Interviewer: A tryptophan sits on a strand of the target, beside a helix rich in leucines. What protein is this, and what are we to make of a binder for it? Here are the sequences.

Target: MKSPIRWRIYVPTAPENVYELLATDKGRKKFWVEESREENGTIRFDFINGQSITSRIIENVPPSRFVLTYFDQSTVRFEITADGRGGTDLLMEETGVPESTWHENYAGWLCVLLGLKAAVLGIDLRSHDPQRTWDQGYVDV

Starting binder: SKFPFFRVKDFEDMDLDEFLDFLLKIDEEEVETEEDLLKKLEEKKDEIHEFIREVYKAVKEAMEQ

The predicted pose of the binder on its target:
Amino acid sequence: MKSPIRWRIYVPTAPENVYELLATDKGRKKFWVEESREENGTIRFDFINGQSITSRIIENVPPSRFVLTYFDQSTVRFEITADGRGGTDLLMEETGVPESTWHENYAGWLCVLLGLKAAVLGIDLRSHDPQRTWDQGYVDV
Amino acid sequence: SKFPFFRVKDFEDMDLDEFLDFLLKIDEEEVETEEDLLKKLEEKKDEIHEFIREVYKAVKEAMEQ
């Protein structure tokens, strides 16, 4: 059985702002995806490299929890906890990731979550280069 | 692999901020705010992308063992 992918990160903003970045179309476009469209409990993700997925929202408890399906029917869970000093402790967990893509998703979440942290300051760390593909190890698109 | 100490169990519960410190080789005494850290990230964007690609390769290699 393949272990879950887990990342923990500190984000220097209130939990409500972290939730907005993760759980809204406008927020996700800042760091995670080229286009995002939520309708009827699902989210369409369109990445610049041509990859697309439709995710289903499994759980949504603003501002503390956001859970959705992802690639290959995996489950991504975000737990958003105030640190008591005006910031946020964010925990991301993805379960059900196939063995063949586990490394790609692992590195991809490092990039995405670093991008979330940067987006708090209005910085976009993505390359936005459609010639870079995930299977070549370029998870920065 | 540049990271032979990486094993699957080492990847299961990671603190991204500790990983970021390793990635940037930032002296803890010189980085006092998250804003200073993020400014360095922007300046080193290409180096960060290449480092993440090295993580991709290292994890893939570790899983094949």

Designer: It is a bacterial SRPBCC domain-containing protein, and that tryptophan is its W7. The binder is a 65-residue minibinder. Every structure and outcome here is a computed prediction, and none comes from an assay. Mutations are always in the binder, and the residues they touch are the target's.

Interviewer: The first trial is D17→V with L20→M. In the binder's second helix, D17 forms a salt bridge with K117 and a hydrogen bond to the Y10 backbone, while L20 rests against L114.

Designer: The pair scores far below the start, with no reliable bound structure. Valine can make neither of aspartate's polar contacts, a plausible cause, though methionine may contribute.

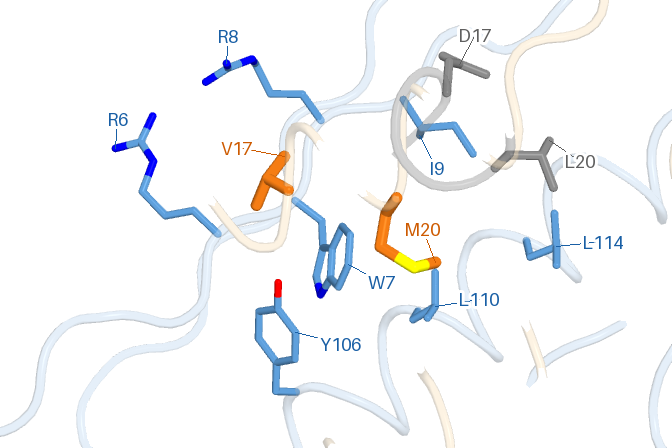
D17→V and L20→M, overlaid on the earlier pose near target W7, I9 and L114, with old side chains gray, new ones orange and target residues blue. Throughout, dashed lines are the polar contacts of just the one model drawn; the text follows the consensus of the predictions, so the two can differ.

Interviewer: What about L41→V and E42→Q, in the third helix? L41 grazes L125, and E42 lies against I123.

Designer: The modelled interface deteriorates sharply, and the binder's placement becomes uncertain. Those modest contacts don't explain so large a loss.

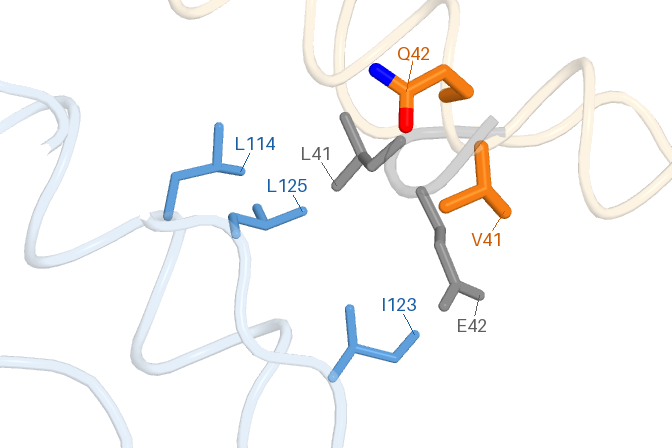
L41→V and E42→Q, overlaid on the earlier pose beside target L114, I123 and L125.

Interviewer: Next come F11→L and L16→I. F11, in the first helix, touches W102 and Y106. L16, in the second, nestles among W7, I9, L110, L113 and L114, its backbone hydrogen-bonded to that of R8.

Designer: This scores above the start and becomes the best design so far. I16 keeps all of leucine's contacts. L11 leaves W102 but stays against Y106, adding a hydrogen bond to it through the backbone. Isoleucine may fit the greasy pocket better, but neither mutation is tested alone.

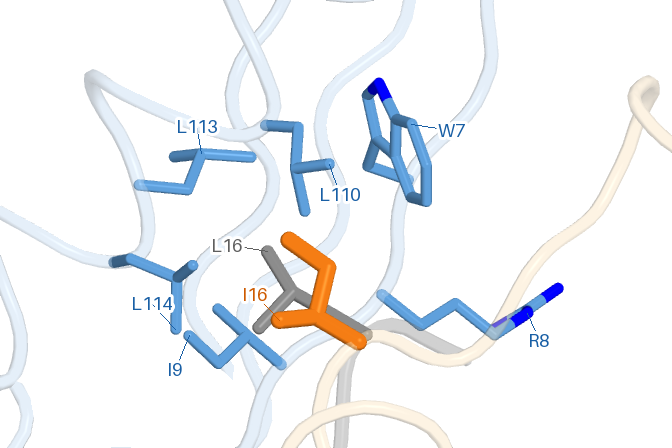
L16→I among target W7, I9, L110, L113 and L114.

Interviewer: On that design, what do V8→M and Y56→Q do? V8 only brushes K2. Y56, in the third helix, contacts H103, E104, A107, G137 and V139, and hydrogen-bonds to H103 and the backbone of W134 and D135.

Designer: They are expected to hurt badly, and no convincing complex emerges. Losing the ring that spans the target's helix and loop is the likelier cause.

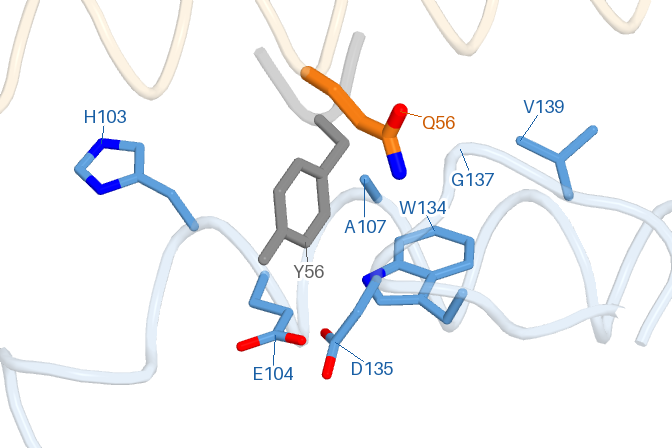
Y56→Q near target H103, A107, W134 and D135.

Interviewer: And D17→W with M63→I? D17 retains its polar contacts and lies along I9 and Y10. M63, near the binder's end, meets K2, E99 and W102.

Designer: The result scores far below the best design so far, without a dependable pose. Tryptophan gives up the salt bridge and may crowd the strand, though isoleucine could share the blame.

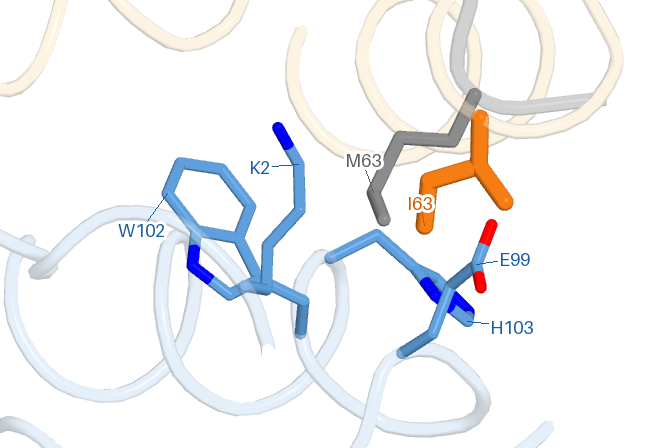
M63→I, overlaid on the earlier pose near target K2, E99 and W102.

Interviewer: Then M14→Q and I16→P. M14, in a loop, touches W7. Both it and I16, in its pocket, form backbone hydrogen bonds with R8.

Designer: These are expected to reduce affinity greatly, and the binding mode is unresolved. Proline has no amide hydrogen to donate and fills less space, so it probably disrupts both backbone pairing and pocket.

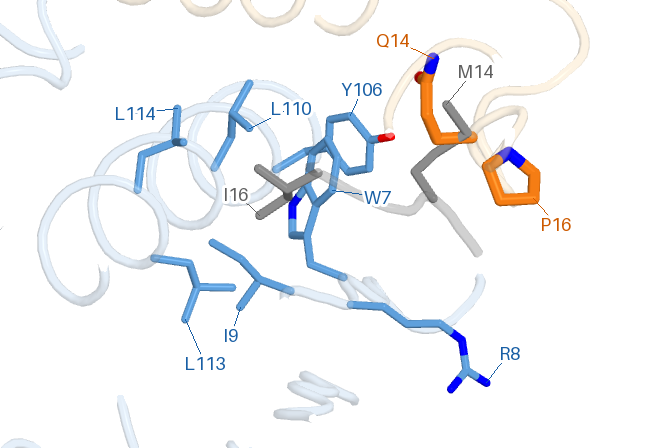
I16→P and M14→Q, overlaid on the earlier pose near target W7, R8 and L110.

Interviewer: How about D13→L, where the aspartate forms a salt bridge with R8, and M63→F, beside K2, E99 and W102?

Designer: The prediction is essentially unchanged, so neither is kept. L13 touches R6, W7, R8 and L91, while F63 keeps only W102, and binder E12 loses its hydrogen bond to target S3. New nonpolar contact may offset the losses.

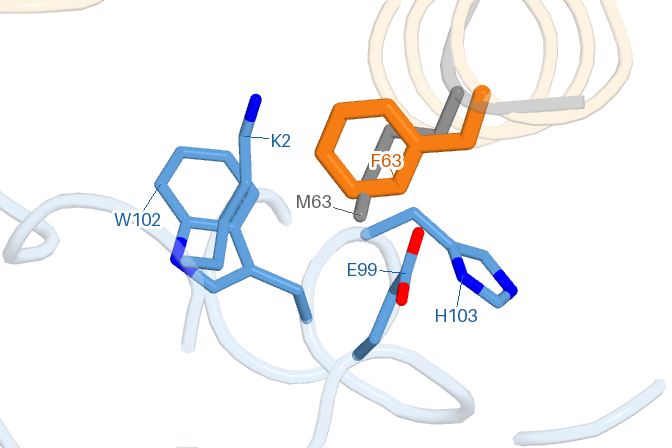
M63→F near target K2, E99, W102 and H103.

Interviewer: L38→A and R53→Y both fall in the third helix. L38 touches L121 and I123. R53 lies along G137 and Y138 and hydrogen-bonds to the Q136 backbone.

Designer: The modelled interface improves, and both are carried forward. A38 retains I123, and Y53 settles against W134 and G137. Binder I48, I52 and Y56 gain contact with target L125, L114 and W134, respectively. The smaller alanine and the new ring may together seat the helix more snugly.

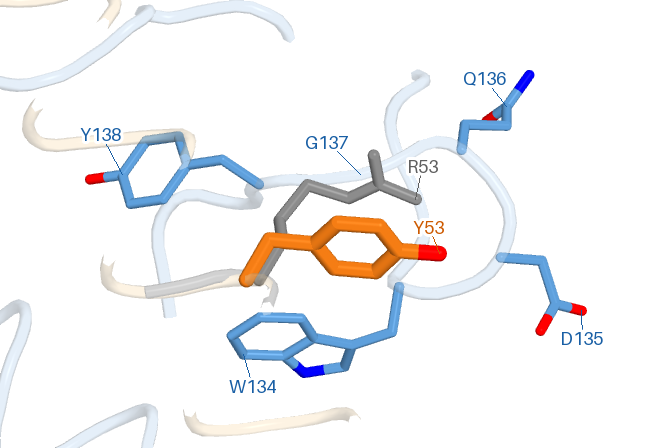
R53→Y beside the target loop from W134 to Y138.

Interviewer: From there, what of I16→W in the pocket by W7, and A38→M against I123?

Designer: They score far below the best design so far, with no trustworthy placement. Both add bulk, and tryptophan probably overfills a pocket that accommodates leucine or isoleucine.

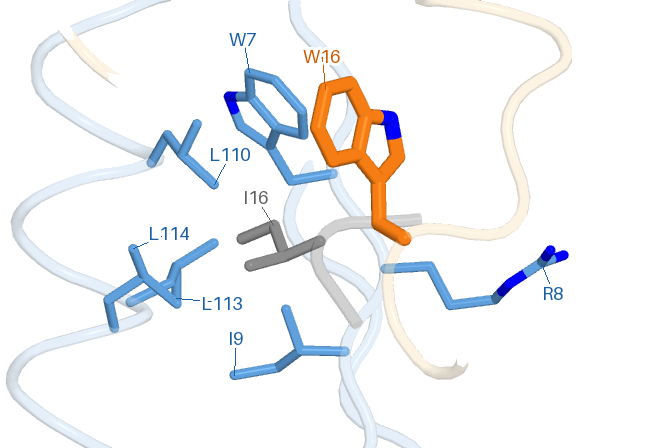
I16→W among target W7, I9, L110 and L114.

Interviewer: Now L11→F and Y56→F. L11 contacts W102 and Y106, and Y56 contacts H103, E104, A107 and W134.

Designer: This is expected to hurt. F11 keeps the same partners and hydrogen-bonds to Y106 through the backbone, but F56 shifts toward W7, Y106 and L110, retaining only A107. Tyrosine's hydroxyl may help position the ring, though the reversal at position 11 could also matter.

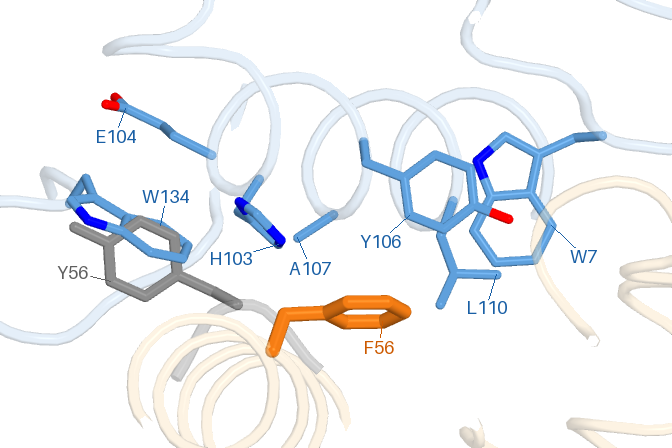
Y56→F near target W7, H103, Y106, L110 and W134.

Interviewer: What happens with F19→W and K45→P? F19, in the second helix, touches W7. K45, in the third, lies on L125 and hydrogen-bonds to the R126 backbone.

Designer: The modelled interface deteriorates. W19 still meets W7, but P45 hardly reaches L125, and binder E34, A38 and I48 lose contacts along that target stretch. Proline probably distorts the helix.

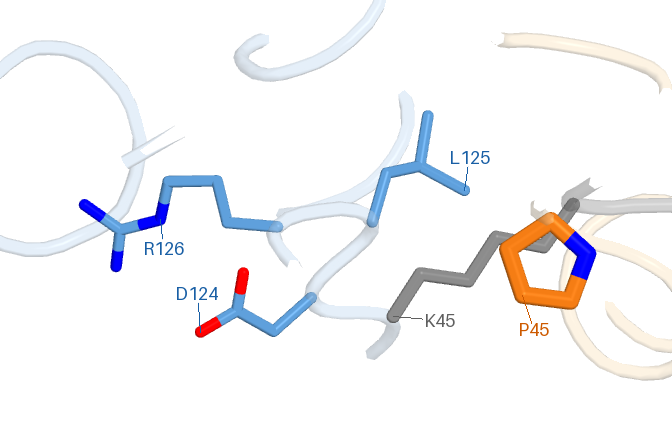
K45→P beside target D124, L125 and R126.

Interviewer: Consider L11→E, by W102 and Y106, with D17→Y, where the aspartate links Y10 and K117.

Designer: They are expected to reduce affinity severely, and no credible pose remains. Glutamate brings charge to an aromatic patch, and tyrosine removes K117's partner. Every D17 replacement so far fares this way, which implicates the aspartate, although each has a companion mutation.

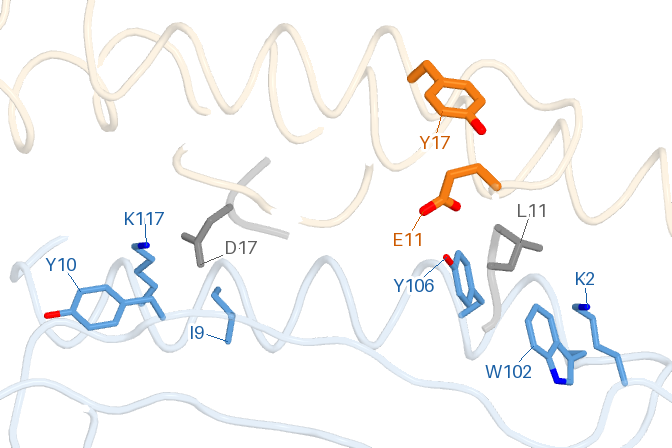
D17→Y and L11→E, overlaid on the earlier pose near target Y10, W102, Y106 and K117.

Interviewer: And L20→E with M63→R? L20 touches L114 and K117, and M63 touches E99, W102 and H103.

Designer: They score far below the best design so far. Yet E20 forms a salt bridge with K117, and R63 forms one with E99. Contact with L114 and H103 goes, as does binder M14's backbone bond to target R8. Exposed charge pairs apparently don't repay those losses.

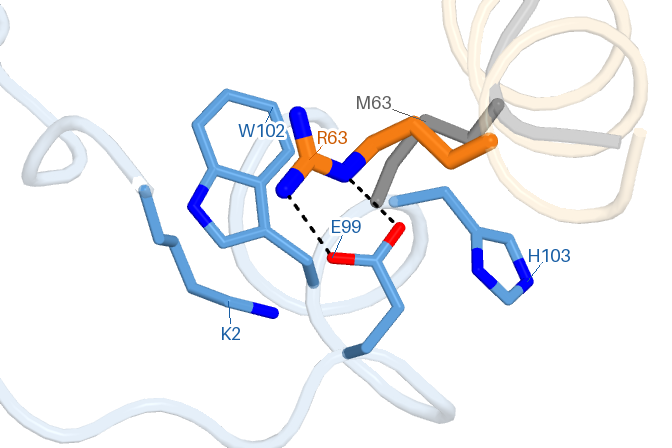
M63→R near target E99, W102 and H103.

Interviewer: Y56→E comes with K60→S. Both original residues touch H103, and Y56 also reaches E104, A107 and W134.

Designer: The modelled interface deteriorates drastically, leaving the pose in doubt. As with glutamine, the ring is gone, and glutamate may also repel target E104.

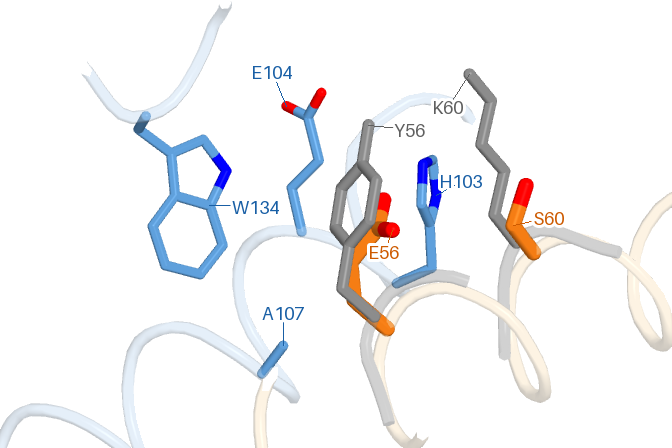
Y56→E and K60→S near target H103, E104, A107 and W134.

Interviewer: What about K60→N, against H103, and M63→A, against E99, W102 and H103?

Designer: The pair is expected to hurt. N60 still touches H103, but A63 meets only the target's M1. Alanine is probably too short to cover W102.

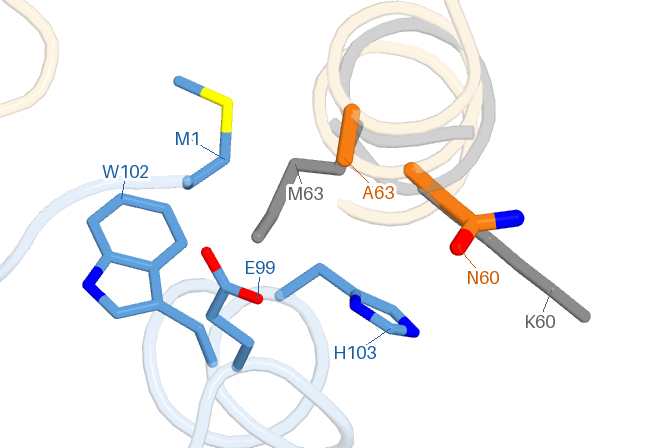
M63→A and K60→N near target M1, E99, W102 and H103.

Interviewer: Then D15→T and F19→I. D15, in the loop before the second helix, skims R8, and F19 touches W7.

Designer: These are expected to enhance affinity, and both are kept. T15 rests against R8, and I19 stays on W7. Binder D13 loses its salt bridge, and binder L11 leaves target W102 and Y106. Threonine favors extended backbones and may suit the neighboring strand, but the contacts don't fully explain the gain.

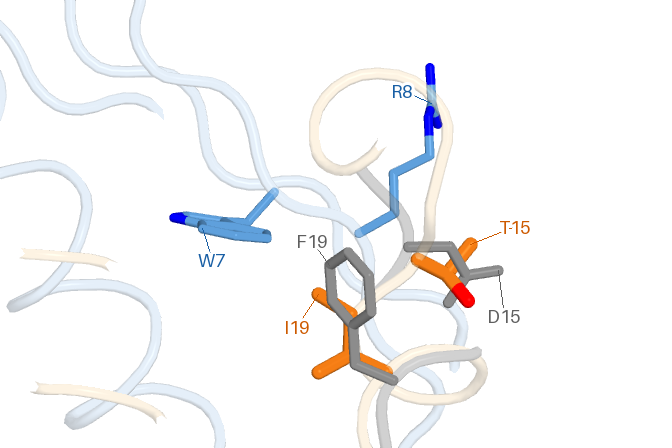
D15→T and F19→I beside target W7 and R8.

Interviewer: Which design is best overall?

Designer: That one, combining F11→L, D15→T, L16→I, F19→I, L38→A and R53→Y. It scores far above the start, with a confidently predicted interface.

Final binder: SKFPFFRVKDLEDMTIDEILDFLLKIDEEEVETEEDLAKKLEEKKDEIHEFIYEVYKAVKEAMEQ

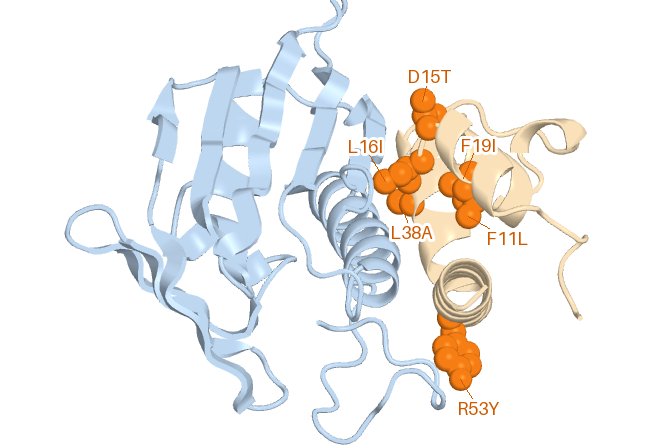
The whole final complex, with the target pale blue, the binder pale orange and side chains that differ from the start as orange spheres.

Interviewer: So what does this target want?

Designer: The predictions favor a medium aliphatic side chain at binder position 16, filling the pocket of target W7, I9, L110, L113 and L114, with its backbone paired to target R8. Around it, they favor threonine at 15, nonpolar residues at 19 and 20, and aspartate at 17 to link target Y10 and K117.

Along the binder's third helix, they favor alanine at 38, I52 against target L110 and C111, tyrosines at 53 and 56 against target W134, and a sizeable nonpolar residue at 63 over target W102. They disfavor proline at 16 or 45, excess bulk at 16, losing the ring at 56, and trading nonpolar contact for charge. Because the mutations come in pairs, each preference remains an inference.